Student: A proline caps a short helix in the binding site on our target, UPF0102 protein DCX13_03545 from Rhodobacterales.

The target sequence is: MALCEGKGGARVRAERQHRGRAAMLAGKAAEETVERAYRRGGATLRARRWRGESGEIDLVMQGGDGLYFVEVKAAANFERAAASLMPSQMRRIVLAAQEYVGGEPDGALTPMRFDLAMVNGRGEMQVLENAFGEF

The starting minibinder is: MTPTEKYREKAKKLFEKFKKKHPDEFTDEEYEEIYLSGAVFYAWLYDKFGPDAAIKYVLKHAKRR

Backbone model:
């Protein structure tokens, strides 16, 4: 997506590249925060940024009752983080999870949970378990 | 009632009211897809940030809108 140039094209492009890299690094930091929280709750990591044909899953965690497919949203506050979750993402994550469990011993019968993990600008986390996917 | 069941119940009522107010906004299939794929999330938005925020979210992020 092209941005409207400000004072100079080279400076605007450099700022876009820096902003994009900073957003990627902030997203990684949020994912690490969420992963640690799930580990403290007893879950173990199965995959980070797992890519299926239908979409990408930020975290796949093994819980005692099944697999947790976690979408991580970071923003200045929890409302903005929540609002950034697109309905199309919910669908893509569910489809990607179905691809993922194809490699599990129980296949499509693998218990699955779809969580939304939100991280605010202070590094605080809020989790909505079973946020989507009909559970 | 578990928290998840509580949110699902609220979401059902929210989407019934929304569908009644906006009958031509989505097809029946689209309403069902929205409800089934994110009911807990939508009800949580309503409970946490109020009805205006939840309705605005649904209208803004609707598949065809």
């Amino acid at each position: 997506m092209a941005l409207c140039e400000g004072k100079g094209g080279a400076r605007v492009r450099a700022e876009r590249q820096h902003r994009g890299r900073a957003a990627m690094l902030a997203g990684k930091a949020a994912e690490e925060t969420v992963e640690r929280a799930y580990r403290r709750g007893g879950a173990t990591l199965r995959a980070r940024r797992w890519r299926g044909e239908s979409g990408e899953i930020d975290l796949v965690m093994q819980g005692g009752d099944g697999l947790y497919f976690v979408e991580v949203k970071a923003a200045a506050n929890f409302e903005r983080a929540a609002a950034s979750l697109m309905p199309s993402q919910m669908r893509r994550i569910v489809l990607a999870a179905q691809e993922y469990v194809g490699g599990e011993p129980d296949g499509a019968l693998t218990p699955m949970r779809f969580d939304l993990a939100m991280v605010n600008g202070r590094g605080e986390m809020q989790v909505l378990e079973n946020a989507f996917g009909e559970f | 009632m578990t928290p998840t069941e509580k949110y699902r119940e609220k979401a059902k009522k929210l989407f019934e009211k929304f569908k009644k107010k906006h009958p031509d906004e989505f097809t029946d299939e689209e309403y069902e897809e929205i409800y089934l794929s994110g009911a807990v999330f939508y009800a949580w938005l309503y409970d946490k940030f109020g009805p205006d925020a939840a309705i605005k979210y649904v209208l803004k992020h609707a598949k065809r809108r």

Tutor: Every structure and outcome here is computed by a model, not measured. Replacements are made in the 65-residue binder, so any higher residue number, such as Pro87, belongs to the target. Each design is compared with the parent, the best so far.

Student: What comes of arginine 64 to glutamate? Arg64, in helix 3, has no lasting target contact.

Tutor: Predicted affinity is essentially unchanged, and the parent stays. Glu64 only grazes Met86.

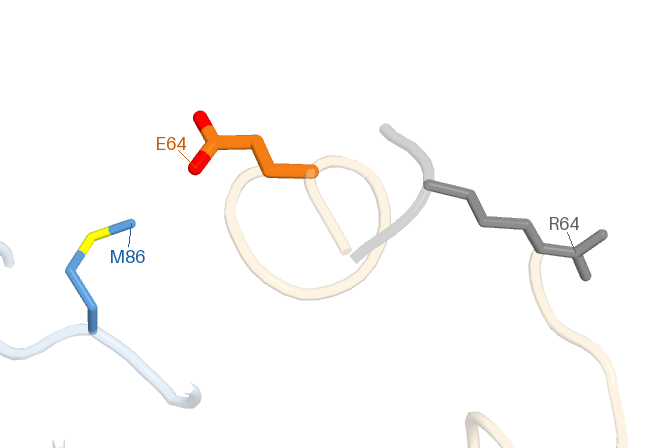
Arginine 64 to glutamate near Met86, with the old side chain gray, the new one orange and target residues blue. Here and below, any dashes link polar atoms that lie close in one sampled model; the description keeps to bonds found in a majority of the models.

Student: And that replacement together with threonine 4 to serine and phenylalanine 41 to glutamine? Thr4, in helix 1, brushes Asn130. Phe41, in helix 2, lies against Ala82, Leu85, Met90, Leu116 and Leu128, with a backbone hydrogen bond to Ala131.

Tutor: The modelled interface improves, making this the parent. Ser4 hydrogen-bonds to the backbone of Glu129 and Asn130, Gln41 to that of Ala82 and Leu85, and Glu64 to Ser88. Polar groups may suit this exposed backbone, but no single replacement can take the credit.

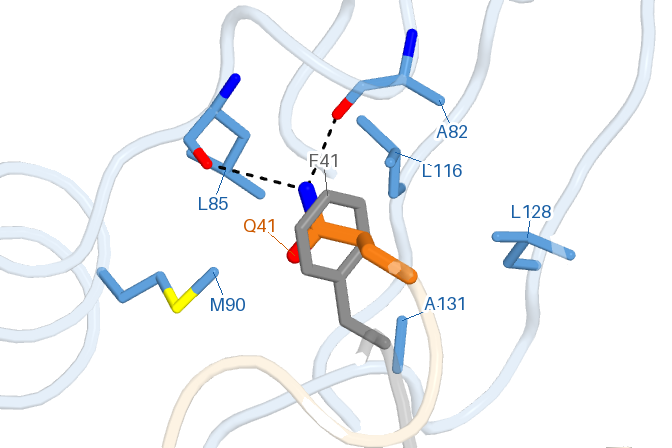
Phenylalanine 41 to glutamine among Ala82, Leu85, Met90, Leu116, Leu128 and Ala131.

Student: What about serine 4 to histidine, where those bonds to Glu129 and Asn130 form?

Tutor: That brings a predicted loss. His4 touches both residues without the hydrogen bonds, and binder Arg8 loses its bond to Asn130. The ring is probably too bulky to approach the backbone as a hydroxyl does.

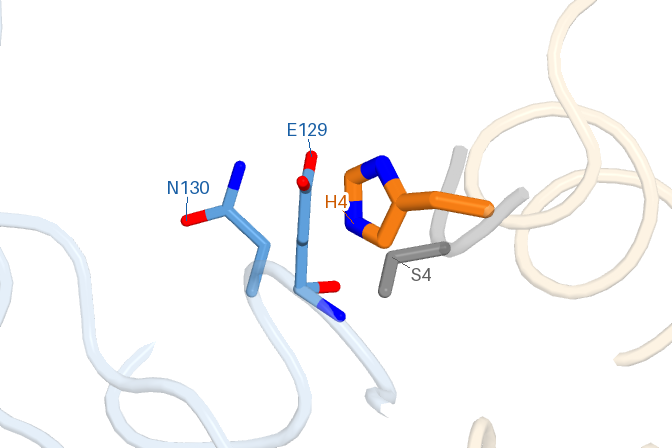
Serine 4 to histidine beside Glu129 and Asn130.

Student: Leucine 45 to proline? Leu45, in helix 2, rests on Glu79 and Ala82.

Tutor: The calculation strongly disfavors it and finds no reliable binding arrangement. Proline lacks a backbone NH, so it may distort the helix besides removing leucine's packing.

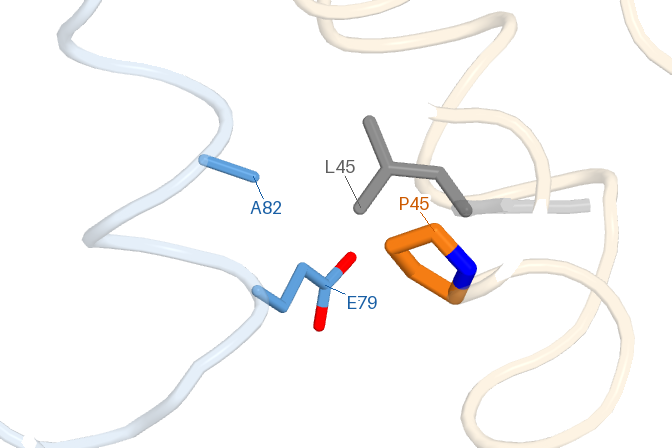
Leucine 45 to proline by Glu79 and Ala82.

Student: How does histidine 61 to isoleucine fare? His61, in helix 3, leans on Pro87.

Tutor: With a large predicted gain, it becomes the parent. Ile61 still meets Pro87, binder Ser37 now joins it, and Tyr57 hydrogen-bonds to the Leu85 backbone, although Glu64 loses its bond to the Ser88 backbone. A branched hydrocarbon plausibly suits proline's nonpolar ring better than polar histidine does.

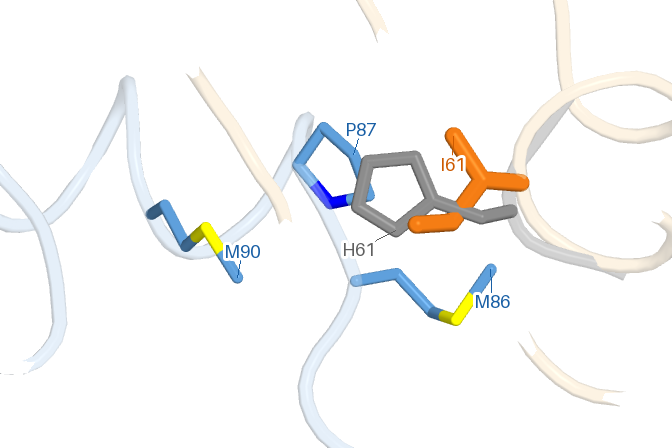
Histidine 61 to isoleucine near Met86, Pro87 and Met90.

Student: Take leucine 45 to histidine, tyrosine 57 to isoleucine and lysine 60 to leucine. Leu45 covers Glu79 and Ala82. In helix 3, Tyr57 touches Ala83 and bonds to Leu85, while Lys60 touches Met86 and bonds to the Ala83 backbone.

Tutor: The modelled interface deteriorates sharply, leaving no dependable complex. Neither isoleucine nor leucine can hydrogen-bond through its side chain, which may matter, but the blame cannot be divided.

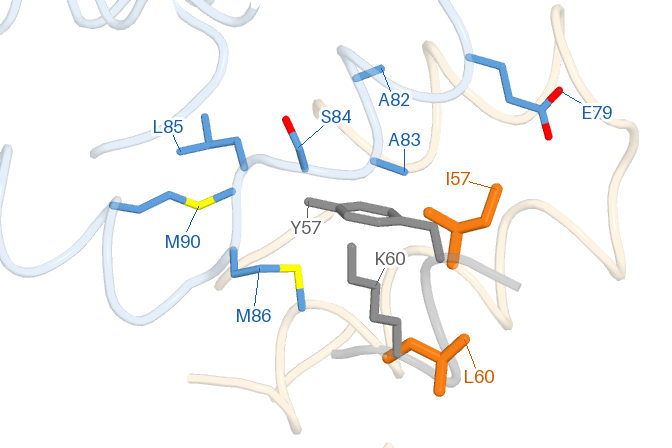
Tyrosine 57 to isoleucine and lysine 60 to leucine near Ala83, Leu85 and Met86.

Student: Leucine 36 to lysine? Leu36, in helix 2, just reaches Glu134.

Tutor: Predicted affinity is lower. Lys36 forms no salt bridge with Glu134, and binder Ala53 slips off Glu79, though Glu64 regains contacts with Ser88. A nearby opposite charge evidently does not guarantee pairing.

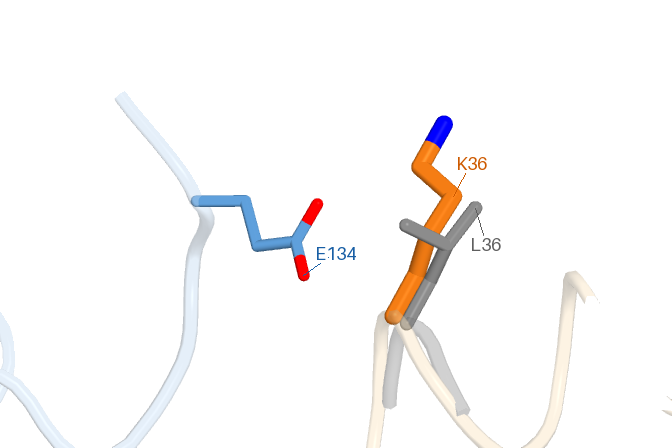
Leucine 36 to lysine near Glu134.

Student: What of phenylalanine 15 to leucine, in helix 1, with no regular target contact?

Tutor: The calculation favors it, so it is carried forward. Leu15 also stays off the target. Glu64 regains its Ser88 contacts and Ser4 loses its bond to Glu129. The contacts don't explain the gain, though the binder's internal packing might.

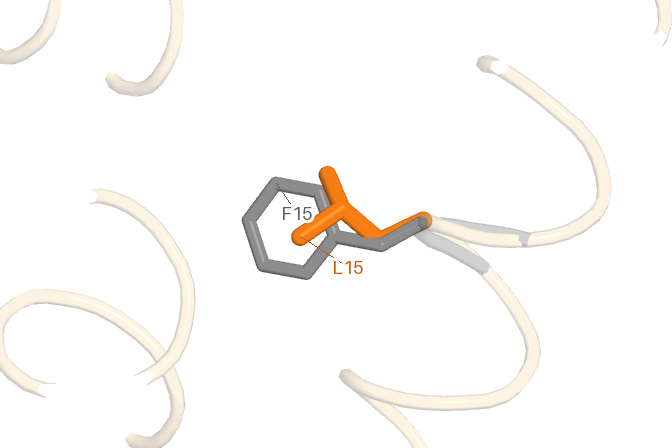
Phenylalanine 15 to leucine, with no target residue close enough to draw.

Student: Tyrosine 7 to lysine? Tyr7, also in helix 1, skims Leu128.

Tutor: There is a large predicted loss. Lys7 makes no persistent contact, and binder Val40 comes away from Leu128. A charge may be unwelcome beside this nonpolar patch.

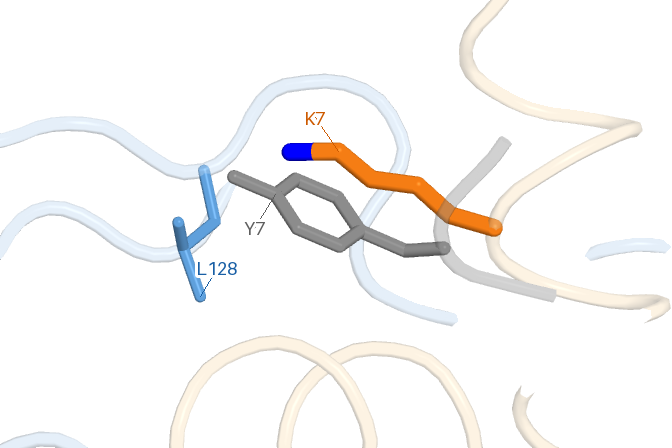
Tyrosine 7 to lysine near Leu128.

Student: Consider glutamine 41 to methionine, alanine 53 to valine and tyrosine 57 to leucine. In this parent Gln41 contacts Leu116, Ala53 in helix 3 contacts Glu79, and Tyr57 holds Ala83 and Leu85.

Tutor: This design is heavily disfavored by the calculation, which cannot place it with confidence. Losing the tyrosine hydroxyl or crowding Glu79 could contribute, but the effects are entangled.

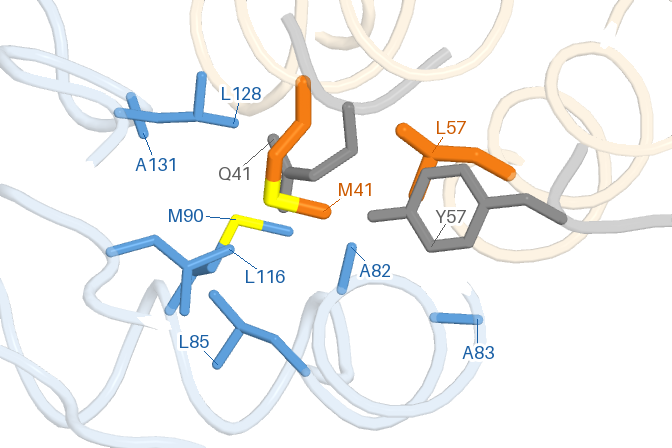
Glutamine 41 to methionine and tyrosine 57 to leucine near Ala83, Leu85 and Leu116.

Student: Arginine 8 to lysine? From helix 1, Arg8 bonds to the Asn130 backbone and lies along Glu134.

Tutor: The modelled interface deteriorates. Lys8 makes a salt bridge with Glu134 but gives up Asn130. Arginine's broad guanidinium group seems more useful bonding to backbone than lysine is in an ion pair.

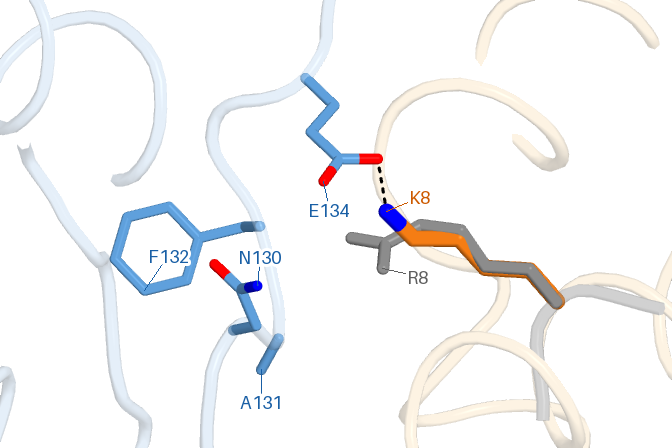
Arginine 8 to lysine beside Asn130, Ala131, Phe132 and Glu134.

Student: And phenylalanine 49 to glutamine? Phe49, in helix 2, sits against Phe78 and Glu79.

Tutor: Predicted affinity falls. Gln49 keeps Glu79 but loses Phe78, suggesting that contact between the aromatic rings is worth having.

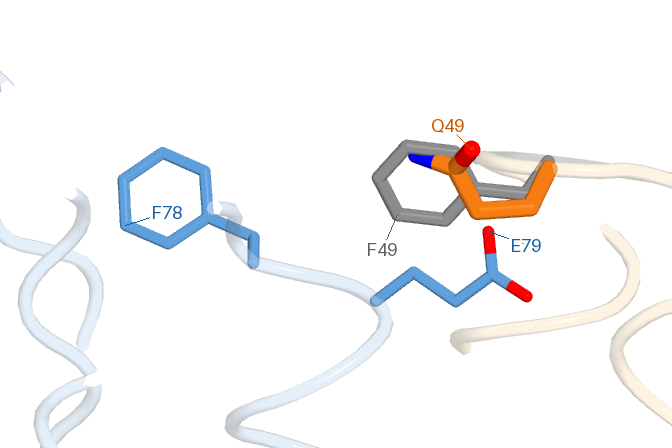
Phenylalanine 49 to glutamine by Phe78 and Glu79.

Student: What happens with tyrosine 57 to tryptophan, at the contact with Ala83 and Leu85?

Tutor: The predicted loss is large. Trp57 bonds to the backbone of both and reaches Met86, Pro87 and Met90. However, Ser37 leaves Pro87, Val40 leaves Leu128 and Gln41 leaves Leu116. The bigger ring may wedge helix 2 away, so extra local contacts can mislead.

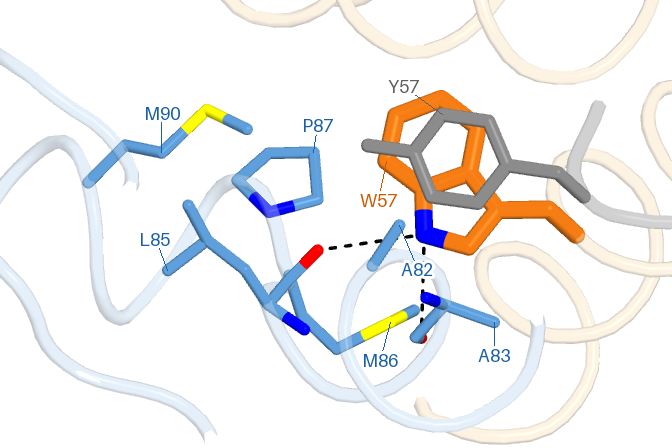
Tyrosine 57 to tryptophan among Ala83, Leu85, Met86, Pro87 and Met90.

Student: Tyrosine 7 to leucine, where the ring skims Leu128?

Tutor: The calculation is about indifferent, and the parent is kept. Leu7 has no stable target contact, just like Lys7. The earlier loss therefore probably reflects lysine's charge more than the missing ring.

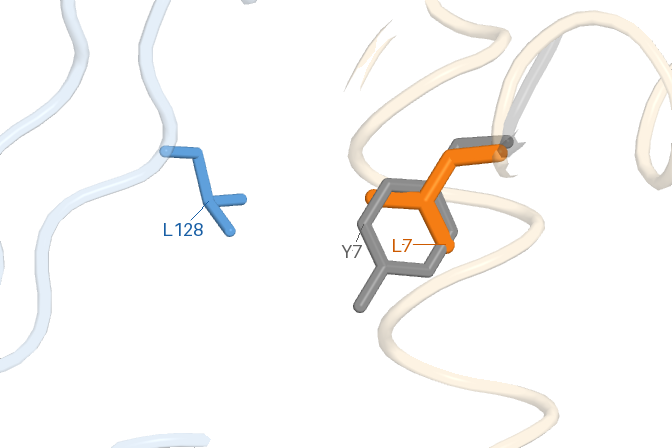
Tyrosine 7 to leucine near Leu128.

Student: How about tyrosine 57 to serine, again at Ala83 and Leu85?

Tutor: Predicted affinity is much lower. Ser57 no longer engages the target, and Gln41 loses Leu116, despite added backbone bonds from Ser4 and Gln41. With tryptophan apparently too big and serine too short, tyrosine seems to offer the reach this spot needs.

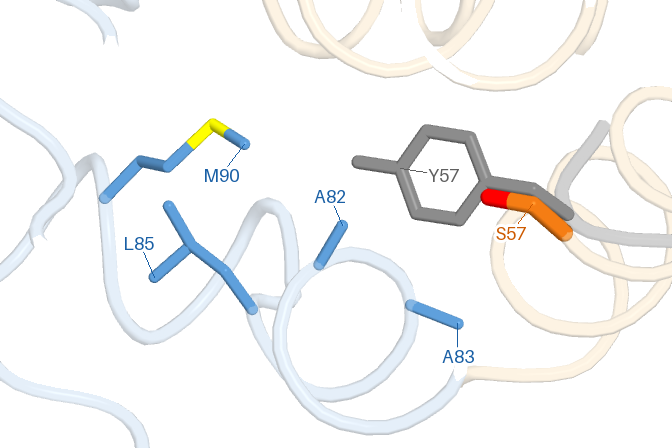
Tyrosine 57 to serine near Ala82, Ala83, Leu85 and Met90.

Student: Now take serine 37 to alanine, leucine 45 to arginine and glutamate 64 to methionine. Ser37, in helix 2, touches Pro87, Leu45 touches Glu79 and Ala82, and Glu64 touches Met86 and bonds to Ser88.

Tutor: Together they give a steep predicted loss, with no trustworthy docking. Methionine cannot reproduce glutamate's hydrogen bonds, and arginine puts charge against Ala82, but no cause is isolated.

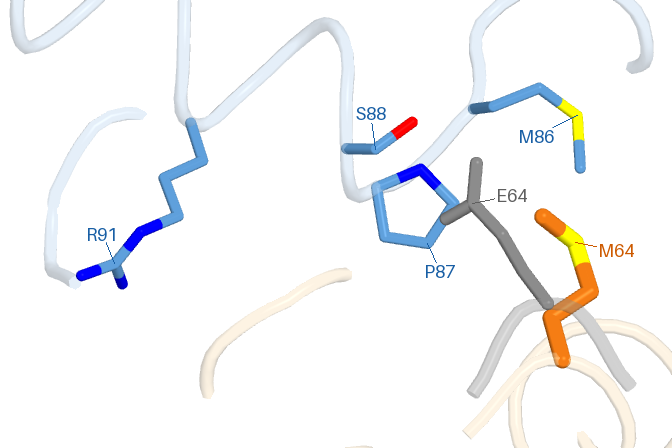
Glutamate 64 to methionine near Met86, Pro87, Ser88 and Arg91.

Student: And leucine 45 to glutamate, facing Glu79 and Ala82?

Tutor: It is strongly disfavored by the calculation, and no bound position is convincing. Glu79 may repel it. More generally, every design replacing Leu45 fares badly, consistent with a need for nonpolar packing on an intact helix.

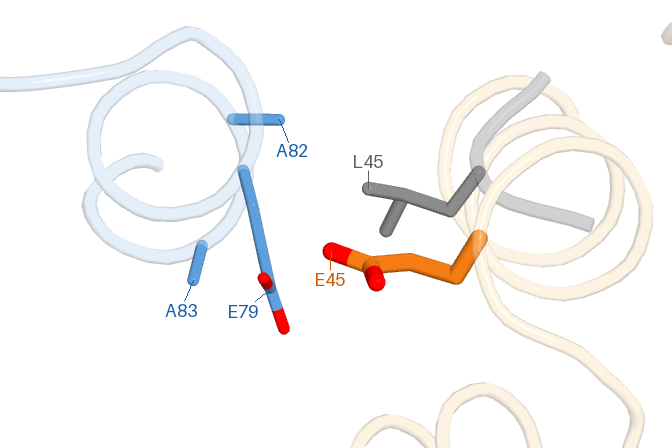
Leucine 45 to glutamate by Glu79, Ala82 and Ala83.

Student: Which design is best overall?

Tutor: The parent carrying Ser4, Leu15, Gln41, Ile61 and Glu64. Its modelled interface is confident, and its predicted affinity is far higher than at the start.

Its sequence is: MTPSEKYREKAKKLLEKFKKKHPDEFTDEEYEEIYLSGAVQYAWLYDKFGPDAAIKYVLKIAKER

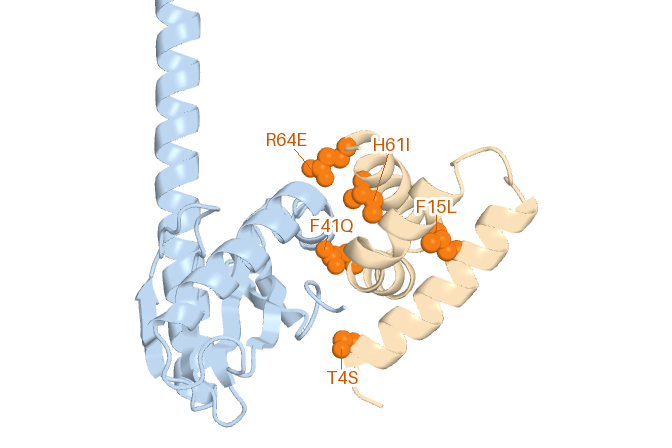
The final complex, with the target pale blue, the binder pale orange and side chains that differ from the start as orange spheres.

Student: So what does this target want from a binder?

Tutor: The predictions favor well-fitted nonpolar packing: Ile61 on Met86 and Pro87, Leu45 on Glu79 and Ala82, and aromatic Phe49 on Phe78. They also favor side chains that reach target backbone, notably Tyr57 at Leu85 and Arg8 at Asn130, with small Ser4 nearby and Leu15 away from the interface.

Gln41 and Glu64 are supported only as part of a combination. Trp44 on Ala82, Met118 and Leu128, Val40 on Leu128 and Ala131, Lys60 at Ala83, and the salt bridge from Glu33 to Arg91 complete the main contacts, though none is tested alone.

The predictions argue against proline or charge at 45, lysine at 7, 8 or 36, histidine at 4, glutamine at 49, and a much larger or smaller side chain at 57.